The binder covers a two-part surface on an ester cyclase from Halobacteria. One part is an acidic loop that offers charged side chains and backbone hydrogen bonds. The other is a largely hydrophobic patch formed by a helix and the loop that follows it.

Target sequence: MATEFEVTNKEVTQRIWDLIEDNDLDGLDEVLAEDVALRLPGQPEIRGIDGYKEYIRTYREAFPDTEIEVHDMFSDDDVVVTHFTWRATHEGEIEGIEATGNVVESPGMTLNRFENGKAVEDFNYWDNLDFFQQLGVMEPPTD

Starting binder, a 113-residue nanobody (VHH): EVQLVESGGGVVQPGGSLRLSCVASRIEYPLKVVAWYRQTPGNQRDWLATIGLSGFQFYADSVKGRFTVSRDNAKNTVYLQMNSLRPEDTALYYCRDFNYDYWGQGTLVTVSS

Modelled complex:
């Protein structure tokens, strides 16, 4: 059986982004390996698709209007790197921070590594200080 | 109303170390996202460091590499370890949990020979 119609790793990567933006966690089963490794700035690595989905669910609950803009996507061998901007309004508790109503805009980069058409690694890089500054936790409160 | 209590300040020589503590006055209010600030007379409070319940930590450039925040959740306590202290670190030091609008009295740190 030929593989002439294989979905490229870039196409699968774009599908991951679309599923996250649509908050379609069940759809992630088709694009993430069972043992996917999720790495996030300032947090321990999360192993497994259930943990991946829980992370997405938690963030989408706190940021229900999440929009993800993909600027660039580069592929080489089994790796895809995405340059994106994530944008949302902080409307629920996240990281122990109650909703602020602040609009957050965070550019970032993600490396996905693939095996057999599914992501086995999802390694994320962004300015975590900038993200929390936009939530207001890094400035003296005004009196 | 929850008040935070800072302690551990004192007089120390340049190059010395101090460890500050931050506790909540009420056990039922766990510290979640705590930041340290300092203030000199006539100036605004300067942000120094923040530590979250999940363990994220951020530092102002002025103290990075010299100060370390940490937490002991069993004691509902956050610490600021201050090393390599300089005379310009002389200030009143405060902690605050981001989710609540309250300040303590602060703890005074004096760095002088």
């Amino acid at each position: 059986m030929a593989t002439e119609f294989e979905v490229t790793n870039k196409e699968v990567t774009q599908r991951i982004w679309d599923l996250i933006e649509d908050n379609d966690l069940d759809g992630l089963d088709e694009v993430l390996a069972e043992d996917v490794a999720l790495r996030l700035p300032g947090q321990p690595e999360i192993r497994g698709i259930d943990g991946y989905k829980e992370y997405i669910r938690t963030y989408r609950e706190a940021f229900p209007d999440t929009e993800i803009e993909v600027h660039d996507m580069f592929s080489d061998d089994d790796v895809v790197v995405t340059h994106f901007t994530w944008r949302a309004t902080h409307e629920g508790e996240i990281e122990g921070i109650e909703a602020t109503g602040n609009v957050v805009e965070s550019p970032g980069m993600t490396l996905n590594r693939f095996e057999n058409g599914k992501a086995v690694e999802d390694f994320n890089y962004w300015d975590n200080l900038d993200f929390f500054q936009q939530l207001g936790v890094m400035e003296p409160p005004t009196d | 109303e929850v008040q935070l209590v800072e302690s551990g300040g004192g007089v120390v020589q340049p190059g010395g170390s101090l460890r500050l503590s931050c506790v909540a006055s009420r056990i039922e209010y766990p510290l979640k996202v705590v930041a340290w600030y300092r203030q000199t007379p006539g100036n605004q409070r300067d942000w120094l460091a923040t530590i979250g319940l999940s363990g994220f930590q951020f530092y102002a450039d002025s103290v990075k590499g010299r100060f370390t925040v940490s937490r002991d959740n069993a004691k509902n306590t956050v610490y600021l370890q201050m090393n390599s202290l300089r005379p310009e670190d002389t200030a009143l030091y405060y902690c605050r949990d981001f989710n609540y609008d309250y300040w303590g009295q602060g703890t005074l740190v004096t760095v002088s020979s």

The acidic loop spans target E93 to E98, and the patch includes target L129, F132, V137 and M138. Numbering is sequential along each chain and follows no antibody scheme, and edited positions always belong to the binder. All structures here are computed, so every effect on binding is a prediction rather than a measurement.

## Mutant 1

Problem: Which direction does predicted affinity move with N to Q at position 99?

Solution: Sharply downward. In the starting design, CDR3 residue N99 hydrogen-bonds to the backbone of target G96 and E98. Glutamine carries the same amide one carbon farther out, which may not suit this particular arrangement, but the mutant has no reliable bound pose to inspect. The starting design remains the current lead.

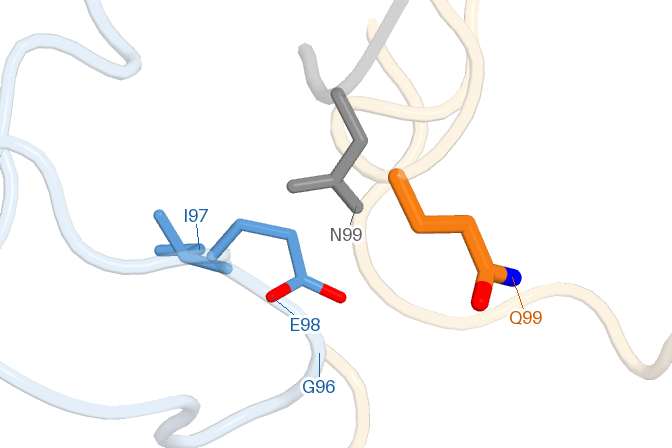
N to Q at position 99, with the old side chain gray, the new one orange, and target G96, I97 and E98 blue. These views use one predicted model apiece and draw its polar contacts as dashes; some don't hold up in repeat predictions, and the text doesn't count them.

## Mutant 2

Problem: Would F to I at position 56 help or hurt the modelled interaction?

Solution: Help, greatly. In CDR2, F56 rests on target F132, whereas isoleucine meets target Q43, E95 and N128. The pose shifts, bringing binder V33 onto target F132, binder W47 onto target L129, and the backbone of binder L53 into a hydrogen bond with target E95. Binder K32 loses its salt bridge, and V33 leaves target G96 and V137. The smaller side chain may let the nanobody seat better. This becomes the current lead.

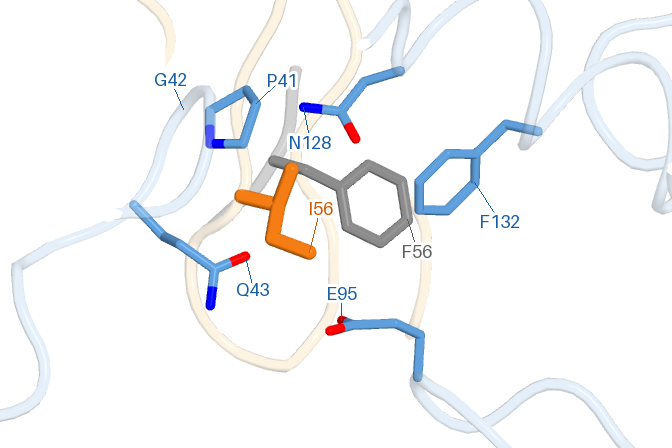
F to I at position 56, with target Q43, E95, N128 and F132.

## Mutant 3

Problem: Is predicted binding diminished with I to M at position 56 plus F to I at position 98?

Solution: Yes, diminished. Methionine trades target Q43, E95 and N128 for G42 and F132, while position 98 in CDR3 keeps target I97 and V137. Binder V33 and W47 lose hydrophobic contacts, which may account for the decline, though neither edit can be singled out.

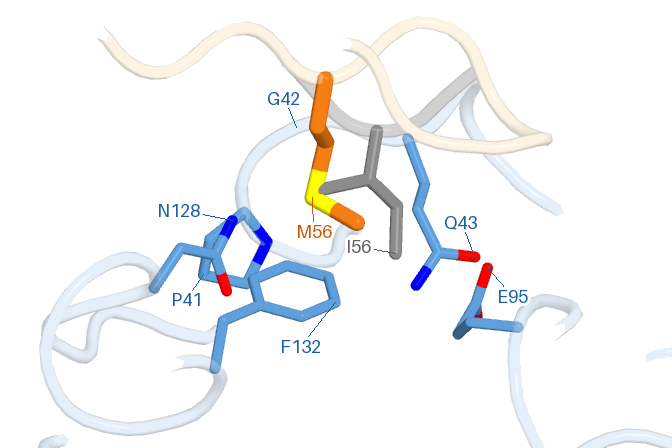
I to M at position 56, with target G42, Q43, E95, N128 and F132.

## Mutant 4

Problem: Which way does computed affinity move with L to K at position 53?

Solution: Downward. Like leucine, lysine at this CDR2 position lies against target E95 and bonds to it through the binder backbone. It adds a salt bridge to target E93 and contact with G96. These look favorable, so the contacts do not explain the result.

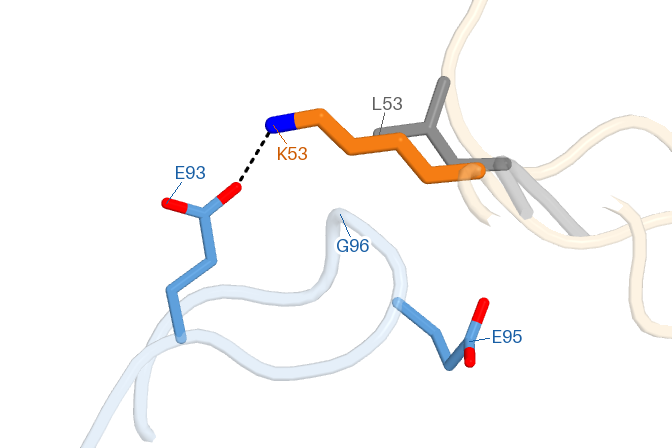
L to K at position 53, with target E93, E95 and G96.

## Mutant 5

Problem: Would G to R at position 52 plus L to F at position 53 help or hurt predicted binding?

Solution: Hurt, badly. In the current lead, binder G52 grazes target E95 and binder L53 lies against it. The mutant cannot be placed with confidence. Two large neighbors may crowd this part of CDR2.

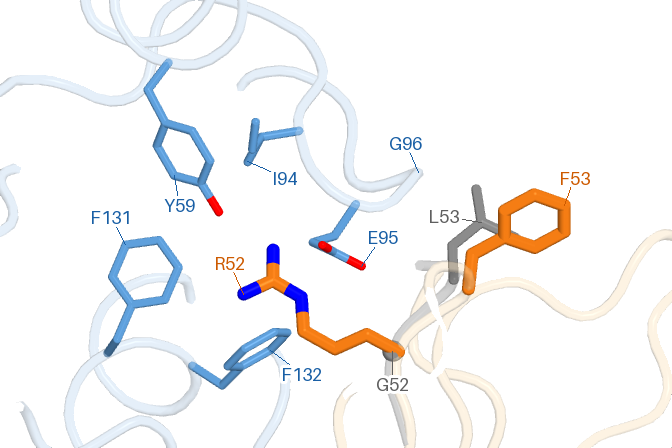
G to R at position 52 and L to F at position 53, overlaid on the earlier pose near target E95, G96 and F132.

## Mutant 6

Problem: Is modelled binding diminished with G to L at position 52?

Solution: No, it is essentially undiminished. Where glycine only brushes target E95, leucine packs against E95 and F132. Binder K32 regains its salt bridge to target E93, but the contacts that binder V33, W47 and L53 gained in mutant 2 disappear. The changes appear to cancel, and glycine stays.

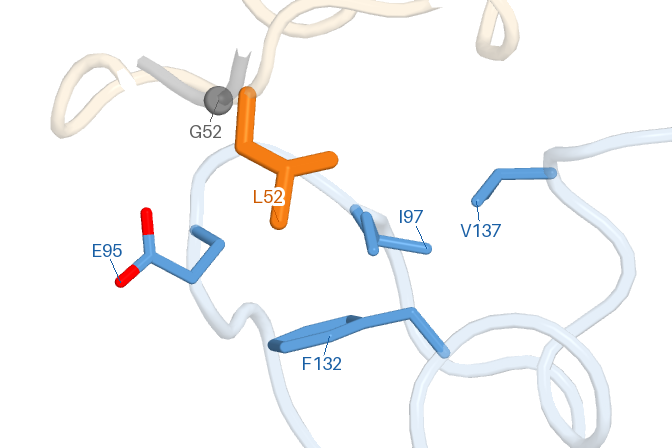
G to L at position 52, with target E95, I97, F132 and V137.

## Mutant 7

Problem: Which direction does predicted affinity move when the current lead receives N to Q at position 99?

Solution: Upward. Here binder N99 only skims target G96, and glutamine finds no lasting partner, so the contacts leave the gain unexplained. Unlike in mutant 1, however, the asparagine has no hydrogen bonds to the target to lose. The same edit can fare differently once its surroundings change. This becomes the current lead.

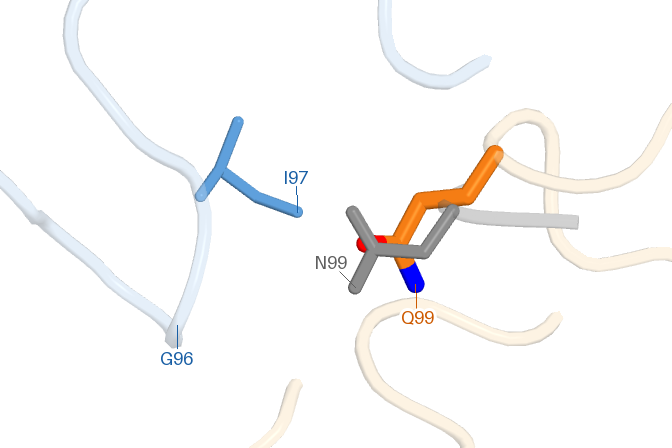
N to Q at position 99, with target G96 and I97.

## Mutant 8

Problem: Would S to P at position 54 help or hurt the computed interaction?

Solution: Hurt, severely. CDR2 residue S54 hydrogen-bonds to target E95 through both side chain and backbone. Proline has neither a hydroxyl nor a backbone NH, and it restricts loop shape, which plausibly explains why no convincing complex emerges.

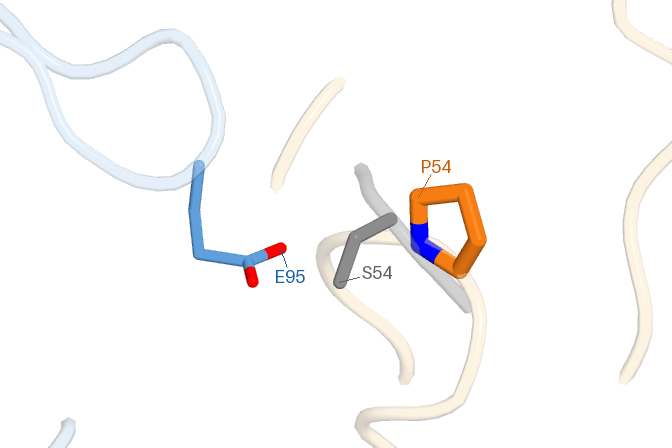
S to P at position 54, overlaid on the earlier pose beside target E95.

## Mutant 9

Problem: Is predicted binding diminished with K to N at position 32?

Solution: Yes, greatly. CDR1 residue K32 lies against target G96 and hydrogen-bonds to its backbone, whereas the mutant's placement is uncertain. Asparagine probably lacks the reach and positive charge that suit this acidic loop.

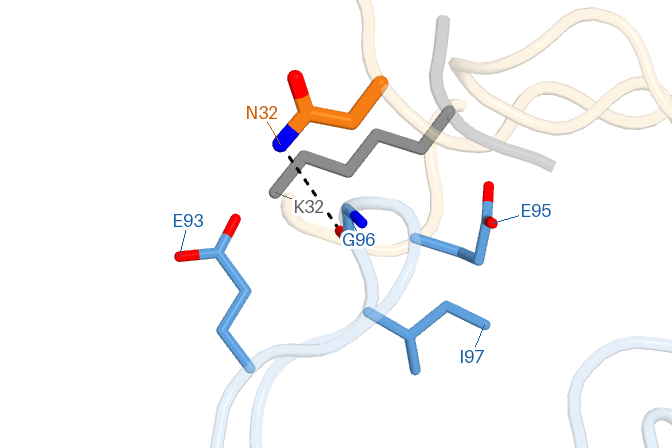
K to N at position 32, with target E93, E95, G96 and I97.

## Mutant 10

Problem: Which way does modelled affinity move with F to G at position 98?

Solution: Nowhere; it stays about level. Binder F98 covers target V137, M138 and E139, while glycine hardly reaches V137. Binder R96 may compensate, since it gains a hydrogen bond to the backbone of target V137 and contact with E139. The ring seems dispensable, but the current lead is unchanged.

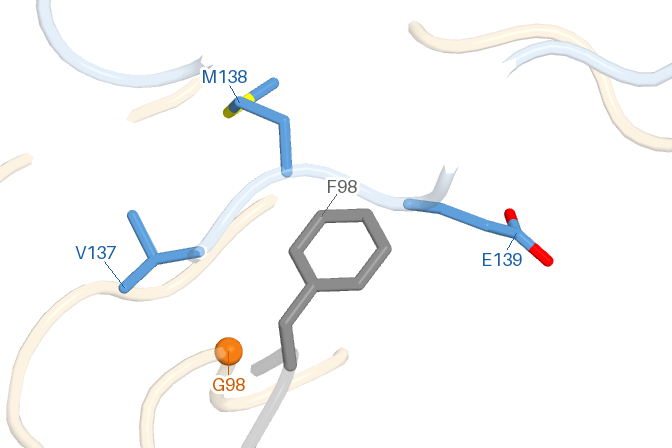
F to G at position 98, with target V137, M138 and E139.

## Mutant 11

Problem: Would F to I at position 98 help or hurt predicted binding?

Solution: Hurt. Of the ring's partners, isoleucine keeps only target V137. Binder K32 and Q99 gain polar contacts with target E98, but binder V33 and W47 leave target F132 and L129, and binder L53 loses its backbone bond. Since glycine is tolerated here, this rearrangement is a likelier cause than the missing ring.

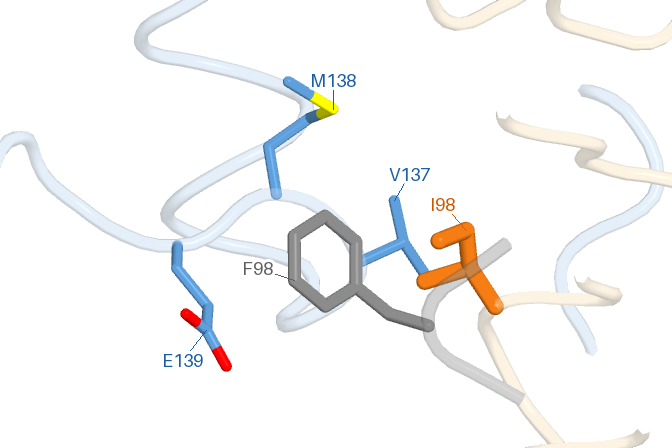
F to I at position 98, with target V137, M138 and E139.

## Mutant 12

Problem: Is computed binding diminished with L to I at position 53 plus G to E at position 55?

Solution: Yes, sharply. In the current lead, binder L53 engages target E95, and binder G55 just reaches target G42. The mutant yields no dependable pose. Glutamate may be repelled by the acidic loop, or either edit may strain CDR2.

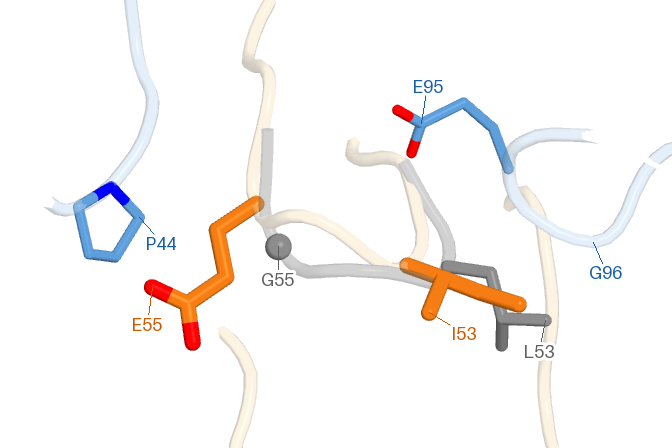
L to I at position 53 and G to E at position 55, with target P44, E95 and G96.

## Mutant 13

Problem: Which direction does expected affinity move with A to R at position 35?

Solution: Steeply downward. The small CDR1 residue A35 sits against target M138. A long, charged arginine probably cannot fit against that hydrophobic side chain, and the modelled complex becomes unreliable.

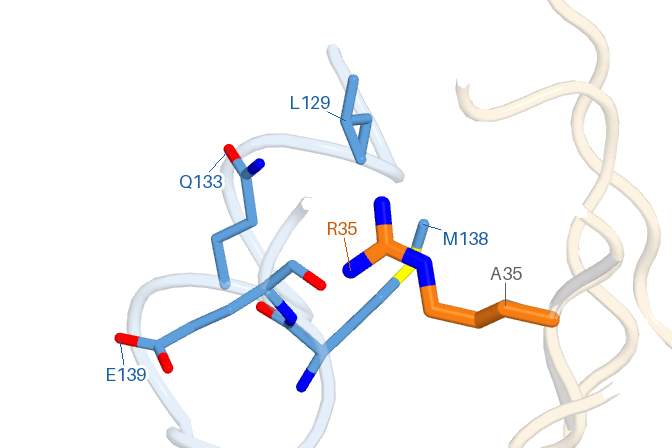
A to R at position 35, overlaid on the earlier pose near target L129, Q133, M138 and E139.

## Mutant 14

Problem: Would L to K at position 53 plus F to L at position 98 help or hurt the predicted interaction?

Solution: Help. Binder K53 keeps leucine's contacts with target E95 and adds a backbone-to-backbone bond there, a salt bridge to E93 and packing against G96. Binder L98 retains target V137 and M138 but releases E139. Binder K32, S54 and Q99 gain polar contacts with target E93, Q43 and E98 respectively, while binder V33 and T50 lose some packing.

The richer polar network may explain the gain. Lysine alone hurts an earlier lead in mutant 4, and L98 is untested alone, so the credit goes to the pair. This becomes the current lead.

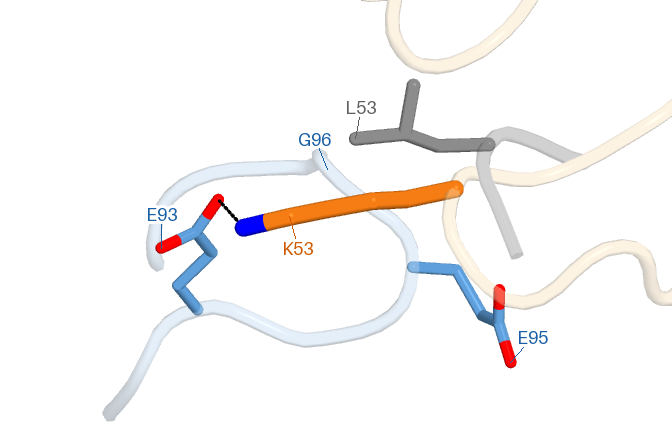
L to K at position 53, with target E93, E95 and G96.

## Mutant 15

Problem: Is modelled binding diminished with S to P at position 54 plus G to A at position 55?

Solution: Yes, severely. Binder S54 now hydrogen-bonds to target Q43 and E95, while binder G55 lightly touches target G42 and E95. No trustworthy pose remains after the edits. Mutant 8 suggests that proline is enough to cause this, leaving alanine's effect unknown.

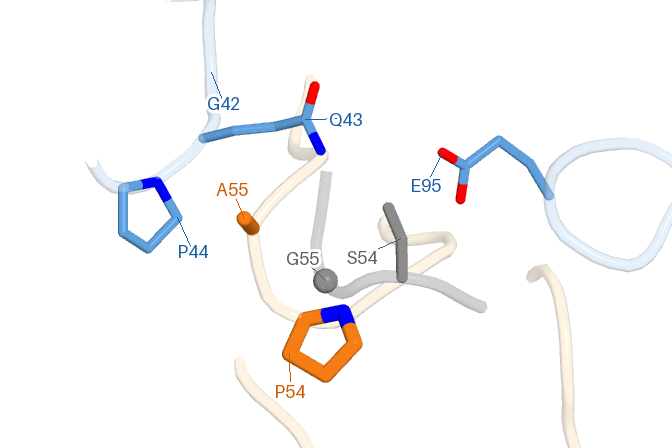
S to P at position 54 and G to A at position 55, overlaid on the earlier pose near target G42, Q43 and E95.

## Mutant 16

Problem: Which way does predicted affinity move with K to L at position 53 plus I to M at position 56?

Solution: It stays roughly put. Leucine gives up the salt bridge to target E93 but preserves lysine's backbone bonds and packing. Methionine matches isoleucine's contacts with target Q43, E95, N128 and F132, and binder V33 regains target F132. That packing may offset the lost charge pair. Neither edit is carried forward.

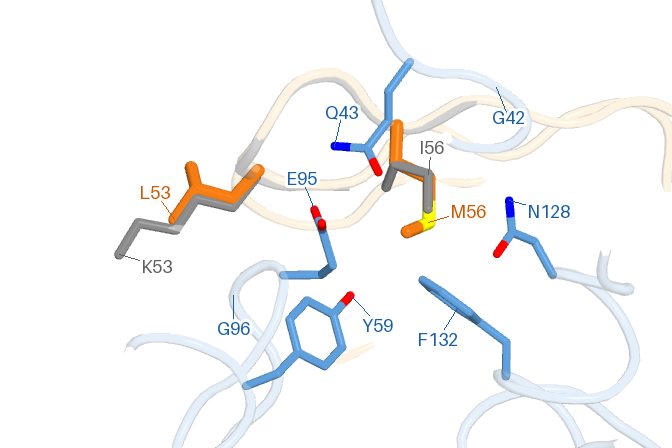
K to L at position 53 and I to M at position 56, with target Q43, E95, G96, N128 and F132.

## Mutant 17

Problem: Would Q to N at position 99 help or hurt the computed interaction?

Solution: Hurt. Binder Q99 now lies against target I97 and E98 and bonds to the E98 backbone. Asparagine keeps the E98 contacts and adds a bond to the backbone of target G96, but loses I97. In this setting, glutamine's longer reach may matter more than the extra bond.

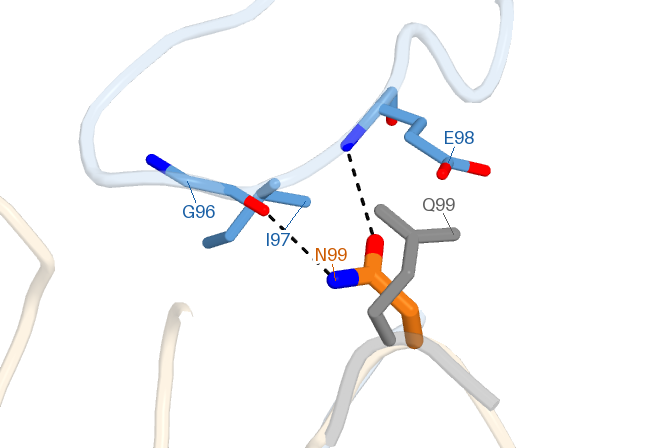
Q to N at position 99, with target G96, I97 and E98.

## Mutant 18

Problem: Is predicted binding diminished with V to S at position 33 plus F to Q at position 58?

Solution: Yes, greatly. V33 in CDR1 rests on target I97, and F58 in CDR2 spans target N128, L129, F132 and M138. With both made polar, no credible pose appears. Lost hydrophobic packing is the likely cause, though each edit's share is unknown.

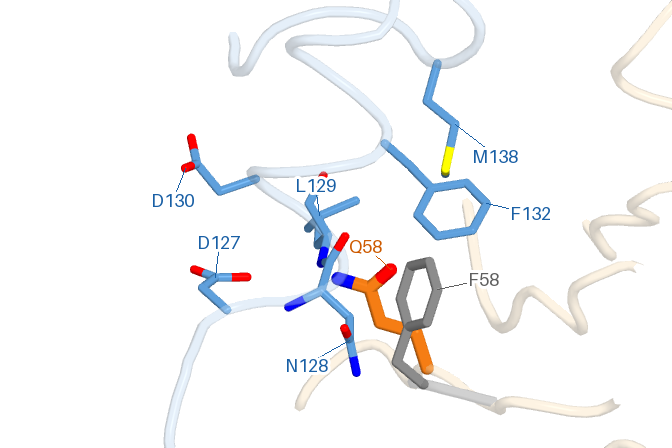
F to Q at position 58, overlaid on the earlier pose near target N128, L129, F132 and M138.

## What the predictions favor

The best design is mutant 14, predicted to bind far better than the start, with a confidently modelled interface. It carries L to K at position 53, F to I at position 56, F to L at position 98 and N to Q at position 99.

Final sequence: EVQLVESGGGVVQPGGSLRLSCVASRIEYPLKVVAWYRQTPGNQRDWLATIGKSGIQFYADSVKGRFTVSRDNAKNTVYLQMNSLRPEDTALYYCRDLQYDYWGQGTLVTVSS

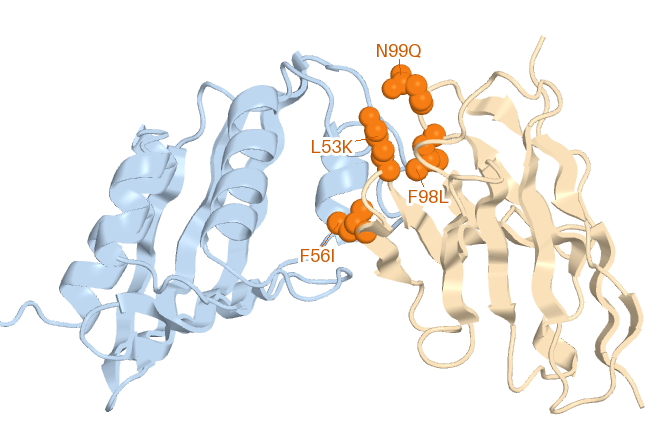
The whole final complex, with the target pale blue, the binder pale orange, and side chains that differ from the start as orange spheres.

Against the target's acidic loop, the predictions favor positive charge and hydrogen-bond donors. Binder K32 and K53 pair with target E93, while binder S54 and the backbone at position 53 hold target E95. The preferences for lysine at 53 and glutamine at 99 depend on the rest of the binder.

Against the target's hydrophobic residues, they favor nonpolar side chains at binder V33, W47 and F58, with a small one at 35. Position 56 does better with isoleucine than phenylalanine, and methionine is tolerated in one combination. Position 98 accepts leucine, phenylalanine or even glycine in the settings tried.

The predictions argue against proline at 54, asparagine at 32, arginine at 35 and isoleucine at 98. They also disfavor three pairings: arginine at 52 with phenylalanine at 53, isoleucine at 53 with glutamate at 55, and polar residues at both 33 and 58.